The target was prefoldin subunit beta, part of a chaperone that passes unfolded proteins to chaperonins. Its site was a helical surface drawn from both ends of the chain, mixing charged and amide side chains with a few hydrophobic ones.

Target sequence: MEQQLQSIVQELQIIRGQIQSLTAQFNEVSLTIEALNNQSPDRSVYRALGGVLLEVEDRESLANDLASTKETLETHLSNLNEREEELRDQYKVATENAD

The binder was an antibody Fv, with its heavy chain (HC) and light chain (LC) each numbered sequentially. Residues without a chain label belong to the target.

Starting design: VH: QVQLVQSGAEVKKPGASVKVSCKASGYTFTDSYMNWMRQAPGQGLEWMGDINPNSGVGTYADKFQGRVTFTLDTSISTAYMELSRLRSDDTAVYYCARENLSGDHFNGSFDIWGQGTLVTVSS VL: DVVMTQSPLSLPVTLGQPASISCRSSQSLLNSRGGNLLHWYLQKPGQSPQLLIYLASNRASGVPDRFSGSGSGTDFTLKISRVEAEDVGVYYCMQALYLPLTFGQGTKLEIK

Structure prediction before any mutation:
């Protein structure tokens, strides 16, 4: 197979793997935000860090951090989805030219 | 329990269209690409394409380009395959299958398959 | 398209005996990371296919250890160390490195 096709396939594999990983993270963060919003303001909230649970003093700061993380993940996923589409189009063109 | 449940068998005339549904349960629907295959009676398996669950963009094997459309309804965890301008040689069992979630790289294996939907095209 | 060729197409086997199925690809399936994007499926009578082996040698969840896969590049083998009655069906290899994804013709394993 031509080196061009192999290069495109290699990047496609990386991109699809990244999409799967970031989608799982995005879904986890989204569930966490939903859980935090449904929790009573009076209840303690803890963050897992390095194998320990640390109490969160500032729930508003945590909520802002989670929202920021979600936005970052959305942006990365959007870029990866565009790149996947580009690579699939490049692959189609490359196979037509190799004929 | 992870499973994919497909819509029931269909009988169609040449020139018609068919839309097969594939409902996912037991996993987060958007975590995995959905793939579609078919198998003509007494024959082997043929890959038709896949759909990116985030973007909703389908990729189709050249053989089916222009006749097949993949769609999703994420609110009910369901994927759809619509094949148009049916011919008698489209008679087959159609399968949905999710991409294997093992590892952090695409490997293109399918670990969960639907039960199959028989589409018979006859005049 | 990448052509996947299985051998044999029909495989009668005595219970308890080993079985071996060959799959050859018209193109190397080895990616730049050293992985072979070759997968094996079993379709039991009246059932949908089930994943047996992924990436040439990894057993899927719930697959007995009597199944093993080997090979690299263009030549791959599925082995069953001791065939049991539940192993009856059609075995397919599939390549996942190039588009479109393509399957071998199938190998029908039967108990004789």
């Amino acid at each position: 197979m031509e080196q061009q096709l192999q290069s495109i396939v290699q990047e496609l594999q990386i991109i699809r793997g990244q999409i799967q990983s970031l989608t799982a993270q995005f879904n986890e963060v989204s569930l966490t935000i939903e859980a935090l919003n449904n929790q009573s303001p009076d209840r303690s909230v803890y963050r897992a860090l390095g194998g320990v649970l640390l109490e969160v003093e500032d729930r508003e700061s945590l909520a802002n951090d989670l929202a920021s993380t979600k936005e970052t993940l959305e942006t990365h996923l959007s870029n990866l989805n565009e790149r996947e589409e580009e690579l699939r189009d490049q692959y189609k063109v490359a196979t037509e030219n190799a004929d | 329990q992870v499973q994919l449940v497909q819509s029931g068998a269909e009988v169609k005339k040449p020139g018609a269209s068919v839309k097969v549904s594939c409902k996912a349960s037991g996993y987060t629907f958007t975590d995995s690409y959905m793939n579609w295959m078919r198998q003509a009676p007494g024959q082997g398996l043929e890959w038709m394409g896949d759909i990116n669950p985030n973007s909703g963009v389908g990729t189709y094997a050249d053989k089916f380009q222009g006749r097949v459309t993949f769609t999703l309804d994420t609110s009910i965890s369901t994927a759809y395959m619509e094949l148009s301008r049916l011919r008698s040689d489209d008679t087959a069992v159609y399968y949905c299958a999710r991409e294997n979630l093992s590892g952090d790289h695409f490997n293109g294996s399918f670990d969960i398959w639907g039960q199959g939907t028989l589409v018979t095209v006859s005049s | 398209d990448v052509v996947m060729t299985q051998s044999p197409l029909s495989l009668p086997v005595t219970l308890g005996q080993p079985a071996s199925i060959s799959c050859r690809s018209s193109q190397s399936l080895l990616n730049s990371r050293g992985g072979n994007l070759l997968h094996w499926y079993l379709q039991k009578p009246g059932q949908s296919p089930q994943l047996l082996i992924y990436l040439a040698s990894n057993r899927a969840s719930g697959v007995p250890d009597r199944f093993s896969g080997s090979g690299s590049g263009t030549d791959f083998t599925l082995k069953i160390s001791r065939v049991e009655a539940e192993d009856v069906g059609v075995y397919y290899c599939m390549q996942a490195l190039y588009l479109p994804l393509t399957f071998g013709q199938g190998t029908k394993l039967e108990i004789k």

All structures and binding effects described here were predicted, and none were measured.

At the start, HC D50 and HC E99 formed salt bridges with R16, while HC Y33 lay against R16 and hydrogen-bonded to E84. Other HC residues hydrogen-bonded to T23, N27, N81 and R88, and the LC covered V9, Q10, Q13 and Y91.

The first candidate combined HC N54P and HC V57I in CDR-H2. Introduced into this binder, they were a large setback for predicted binding. HC N54 had hydrogen-bonded to T23 and HC V57 had grazed E85, but the variant could not be placed reliably on the target. Proline removes the amide and constrains the backbone, which may have disturbed the loop, although neither replacement was tested alone.

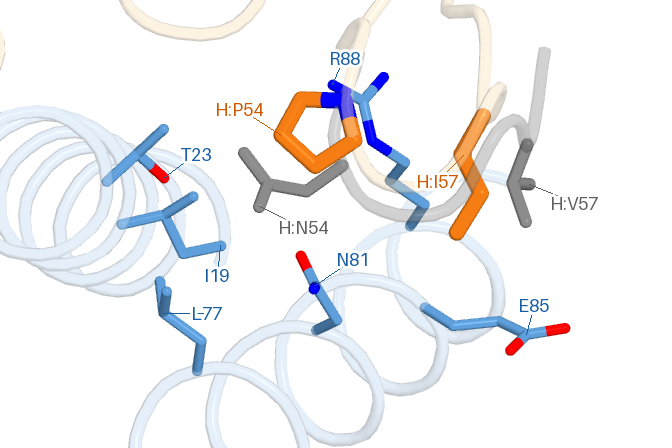
HC N54P and HC V57I are shown near T23, N81 and E85, with old side chains gray, new ones orange and target residues blue. Only one of the repeated predictions is pictured each time, with dashes for its possible hydrogen bonds; a bond that most other predictions lack is treated as absent in the text.

Predicted binding after HC D50F and LC L37H was far worse than that of the running best, still the starting design. HC D50 had paired with R16, and LC L37 in CDR-L1 had rested against Q13. No dependable complex emerged. Trading a small acid for an aromatic ring beside arginine was a plausible cause, though the histidine may have contributed.

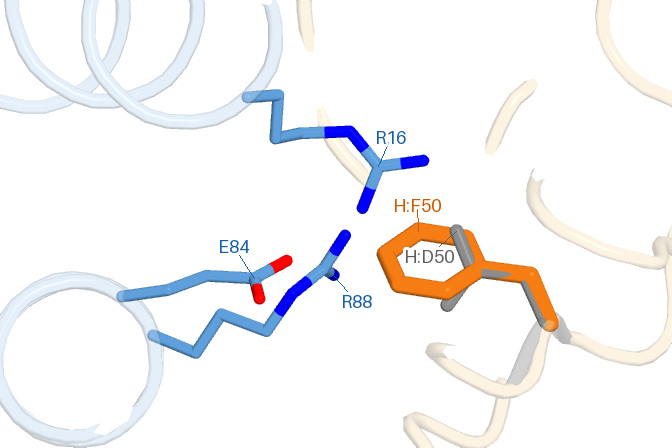
HC D50F is overlaid on the earlier pose beside R16, E84 and R88.

HC T59E with LC L97R: a much worse binder in the prediction. HC T59 in CDR-H2 had hydrogen-bonded to R88, and LC L97 in CDR-L3 had leaned on V9. Glutamate might seem a natural partner for R88, but its length may not have fitted, or arginine may have suited the nonpolar V9 poorly. The variant's placement was too uncertain to tell.

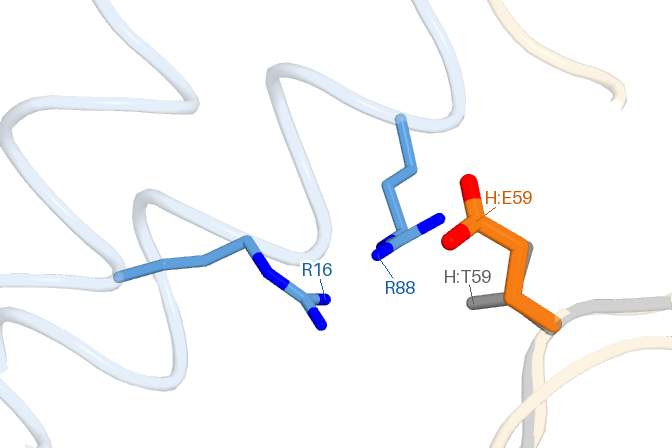
HC T59E is overlaid on the earlier pose beside R16 and R88.

Introduced alone, HC Y33L in CDR-H1 was a large setback for computed binding. The tyrosine had lain against R16 and E84 and hydrogen-bonded to the latter. Leucine offers neither an aromatic face nor a hydroxyl, which may explain why no convincing bound structure remained.

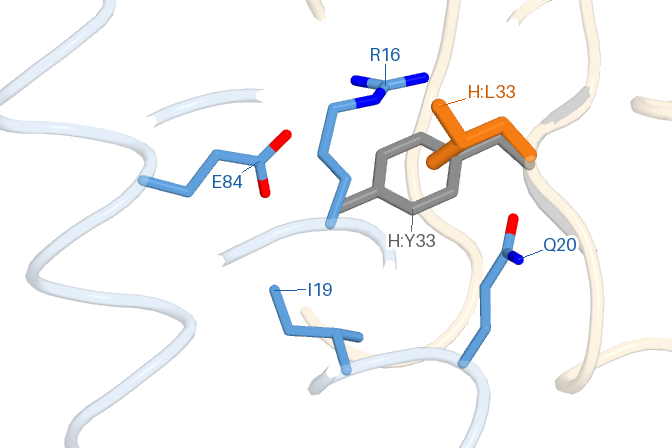
HC Y33L is superimposed on the earlier pose among R16, I19, Q20 and E84.

Modelled binding after HC V57L and LC L99M was better than that of the running best. Where valine had only brushed E85, HC L57 packed against both E84 and E85, presumably because leucine reaches farther. LC M99 in CDR-L3 kept the packing and backbone hydrogen bond with Y91. The visible gain was on the HC, but the credit could not be divided. Both replacements were carried forward.

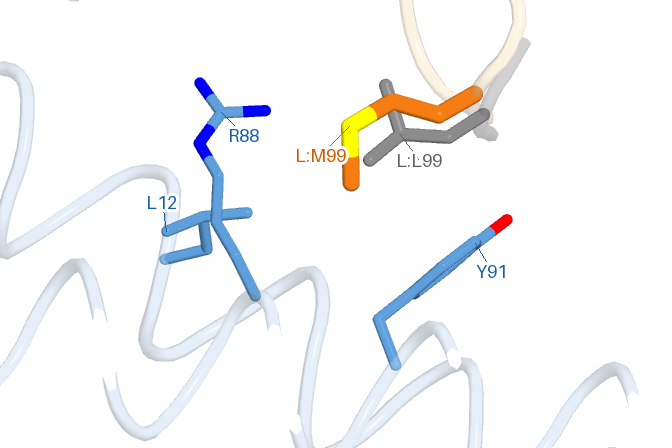
LC L99M is shown with L12, R88 and Y91.

HC T59D: a better binder, as predicted. The hydrogen bond to R88 became a salt bridge, suggesting that a short acid fitted well beside this arginine. Elsewhere, HC Y33 gained a backbone hydrogen bond with Q20 and HC N54 met L77, while HC L57 lost its contact with E84 and HC E99 its salt bridge to R16. This candidate became the running best.

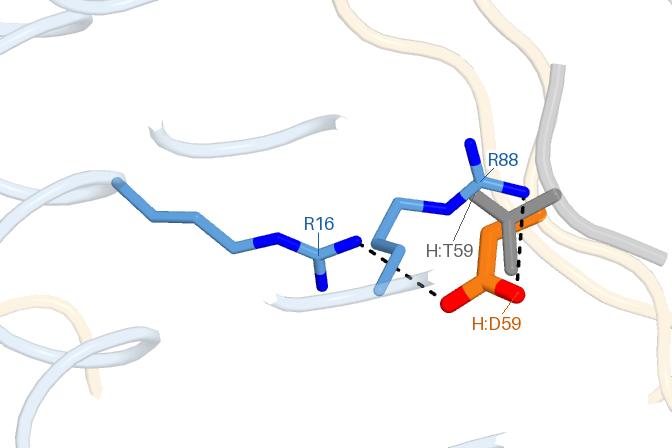
HC T59D is shown with R16 and R88.

Introduced into this design, HC G58R in CDR-H2 was about neutral for predicted binding. Glycine had scarcely touched R88, and arginine found no lasting partner, so the position seemed to tolerate bulk without using it. HC L57 regained E84 as HC N54 lost L77. The replacement was not kept.

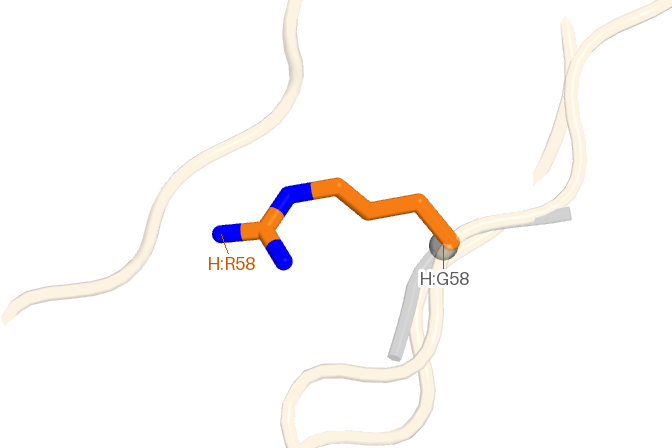
HC G58R is shown with no target residue near enough to draw.

Computed binding after HC Y33W was far worse than that of the running best. Tyrosine had by now been packing against R16, Q20 and E84, and the tryptophan variant had no trustworthy placement. Read alongside the leucine result, this suggested that neither hydrophobicity nor aromaticity sufficed: tyrosine's shape, its hydrogen bond to E84, or both probably mattered.

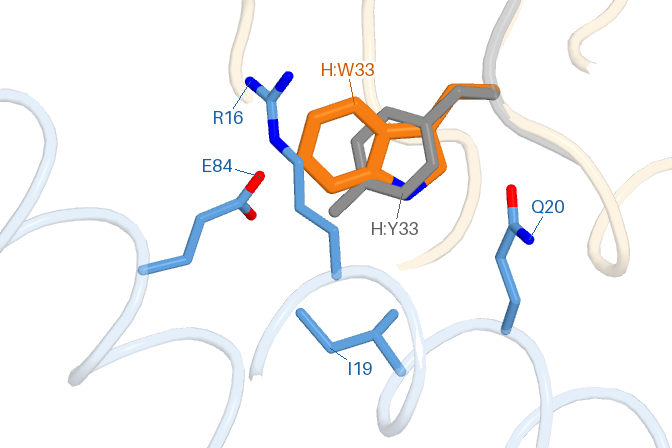
HC Y33W is superimposed on the earlier pose among R16, I19, Q20 and E84.

HC F106E in CDR-H3: a worse binder in the model. Phenylalanine had rested on R16, whereas glutamate settled against Q13 and made no salt bridge with the arginine. HC E99 recovered its own bridge to R16, but HC Y33 lost its backbone bond with Q20. A ring against R16 apparently served better than another nearby negative charge.

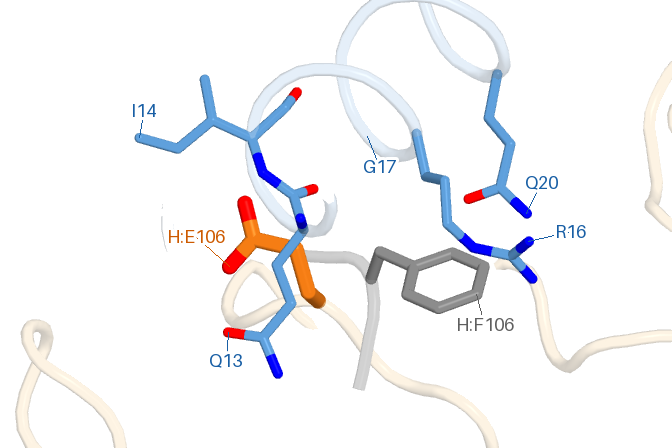
HC F106E is shown near Q13, R16, G17 and Q20.

Introduced into the running best, HC N54R was a setback for predicted binding. In that design the asparagine had touched L77 and hydrogen-bonded to N81. Arginine kept L77 and reached F26 but gave up the hydrogen bond, and the added packing seemingly did not repay the loss.

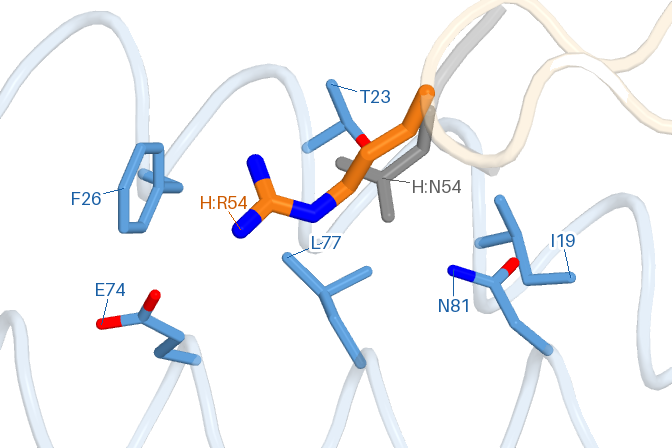
HC N54R is shown near T23, F26, L77 and N81.

Modelled binding after HC D50Q and LC N31T was far worse than that of the running best. The original residues had supplied a salt bridge to R16 and, from CDR-L1, a hydrogen bond to Q13. No reliable complex was obtained. Both candidates that removed the charge of HC D50 had now fared badly, hinting that it mattered, although each carried a second replacement.

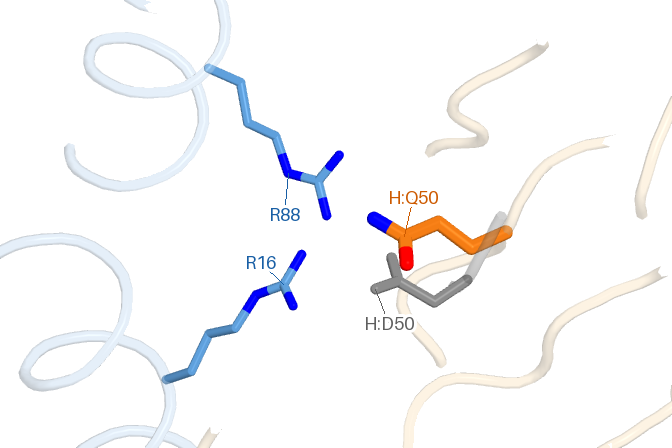
HC D50Q is shown with R16 and R88.

HC S32G with LC L97I: a weaker predicted binder. Isoleucine met V9 as leucine had, while glycine in CDR-H1 lost serine's faint contact with Q20. Next door, HC D31 let go of A24 and HC Y33 of Q20, despite gains in CDR-H3, where HC E99 engaged R16, HC L101 met Q20 and HC F106 reached Q13. Glycine may have loosened CDR-H1, but its effect was not isolated.

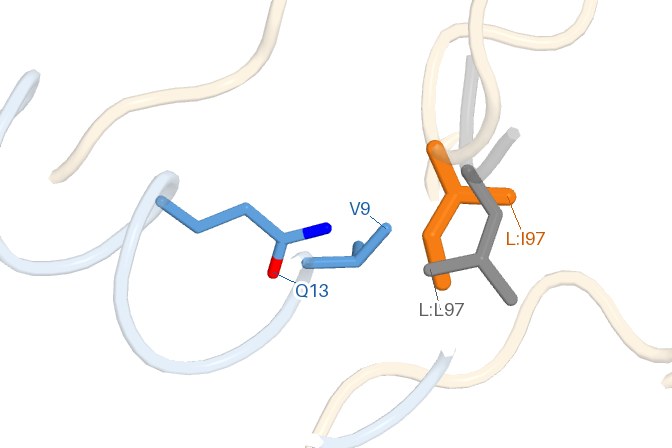
LC L97I is shown with V9 and Q13.

Introduced together, HC D59T and LC L101Y were an improvement for predicted binding, and both were carried forward. The restored threonine gave up the salt bridge but still lay against R88, and it hydrogen-bonded to R16. In CDR-L3, LC L101 had made no stable target contact, and tyrosine only skimmed R16. HC L57 regained E84, LC M99 reached L12, and HC N54 lost L77. This candidate differed only by LC L101Y from the design that HC T59D had beaten, so the tyrosine accounted for the advantage over that earlier design. Its slight contact hardly explained the gain, and it may have acted by positioning its neighbours.

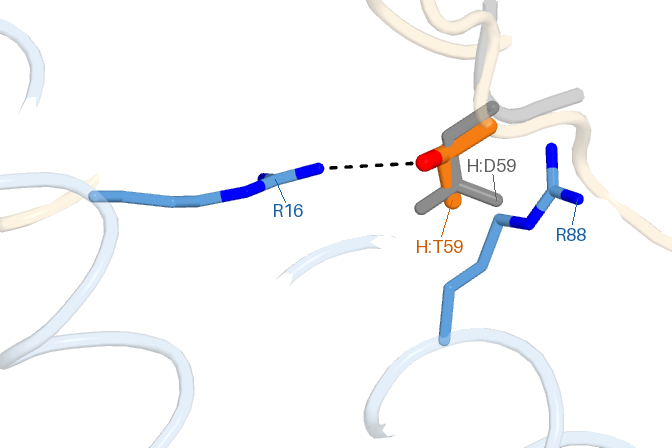
HC D59T is shown with R16 and R88.

Computed binding after HC T59I was far worse than that of the new running best. Isoleucine preserved the packing against R88 but lost the hydrogen bond to R16. Since threonine and aspartate had both served here, a short polar side chain seemed to be what the neighbouring arginines required.

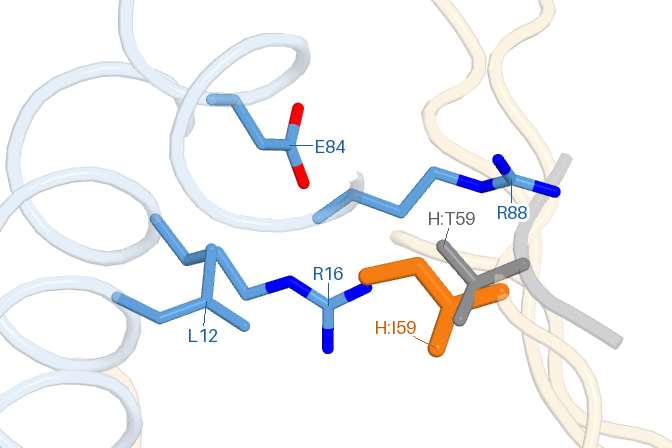
HC T59I is shown among L12, R16, E84 and R88.

HC F106Y with LC L97I: a worse binder by prediction. Tyrosine kept R16 and added Q13, while isoleucine retained glancing contacts with V9 and Q13 but not Q6. The network around the arginines shifted. HC T59 moved its hydrogen bond from R16 to R88, HC D50 gained a salt bridge to R88 and HC E99 one to R16, and HC L57 and HC G58 lost their hold on R88. These mixed changes did not clearly explain the result. Both candidates containing LC L97I lost ground, but it was never tried alone.

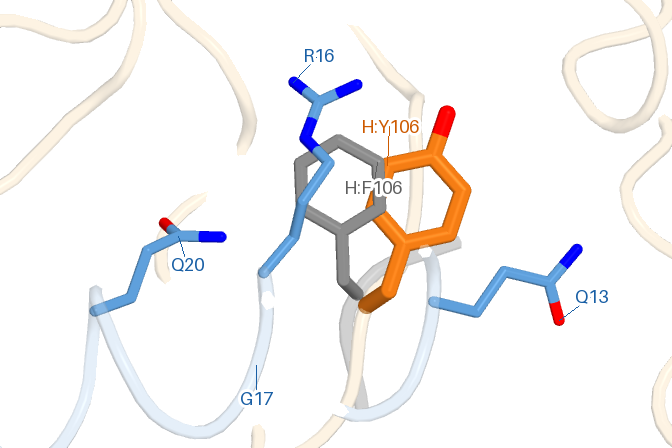
HC F106Y is shown near Q13, R16, G17 and Q20.

The best design overall carried HC V57L, LC L99M and LC L101Y, with HC T59 back as it began. It was predicted to bind far better than the start, through a confidently modelled interface.

Final design: VH: QVQLVQSGAEVKKPGASVKVSCKASGYTFTDSYMNWMRQAPGQGLEWMGDINPNSGLGTYADKFQGRVTFTLDTSISTAYMELSRLRSDDTAVYYCARENLSGDHFNGSFDIWGQGTLVTVSS VL: DVVMTQSPLSLPVTLGQPASISCRSSQSLLNSRGGNLLHWYLQKPGQSPQLLIYLASNRASGVPDRFSGSGSGTDFTLKISRVEAEDVGVYYCMQALYMPYTFGQGTKLEIK

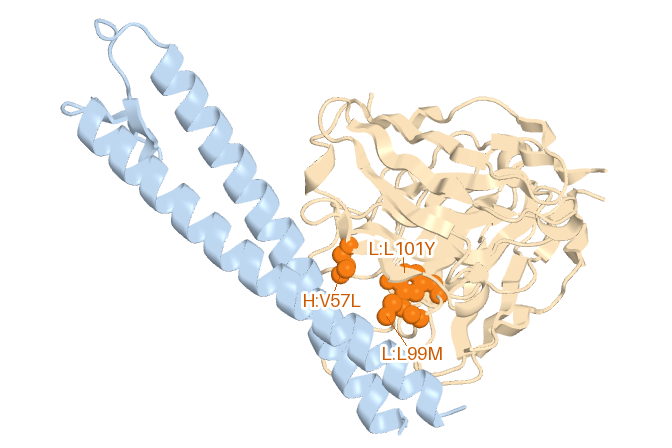
The final complex is shown with the target pale blue, the binder pale orange and side chains that differ from the start as orange spheres.

Taken together, the predictions favored a binder organized around R16, E84 and R88. Its core was a tyrosine at HC 33 spanning R16, Q20 and E84, a short polar residue at HC 59, a phenylalanine at HC 106 against R16 and, on less direct evidence, an aspartate at HC 50. Around it, HC N52 and HC N54 hydrogen-bonded to N81, HC T30 and HC D31 held N27, and LC S32 and LC Y98 engaged Q10 and Q6. The predictions also favored tyrosine at LC 101 and, as a pair, leucine at HC 57 along E84, E85 and R88 with methionine at LC 99 against L12 and Y91.

They argued against leucine or tryptophan at HC 33, isoleucine at HC 59, arginine at HC 54 and glutamate at HC 106. From paired replacements only, they also cautioned against neutralizing HC D50, putting proline at HC 54 or glycine at HC 32, and replacing LC L97. On this surface, an added charge or a larger side chain appeared to help only where it fitted the hydrogen bonds and packing around the arginines.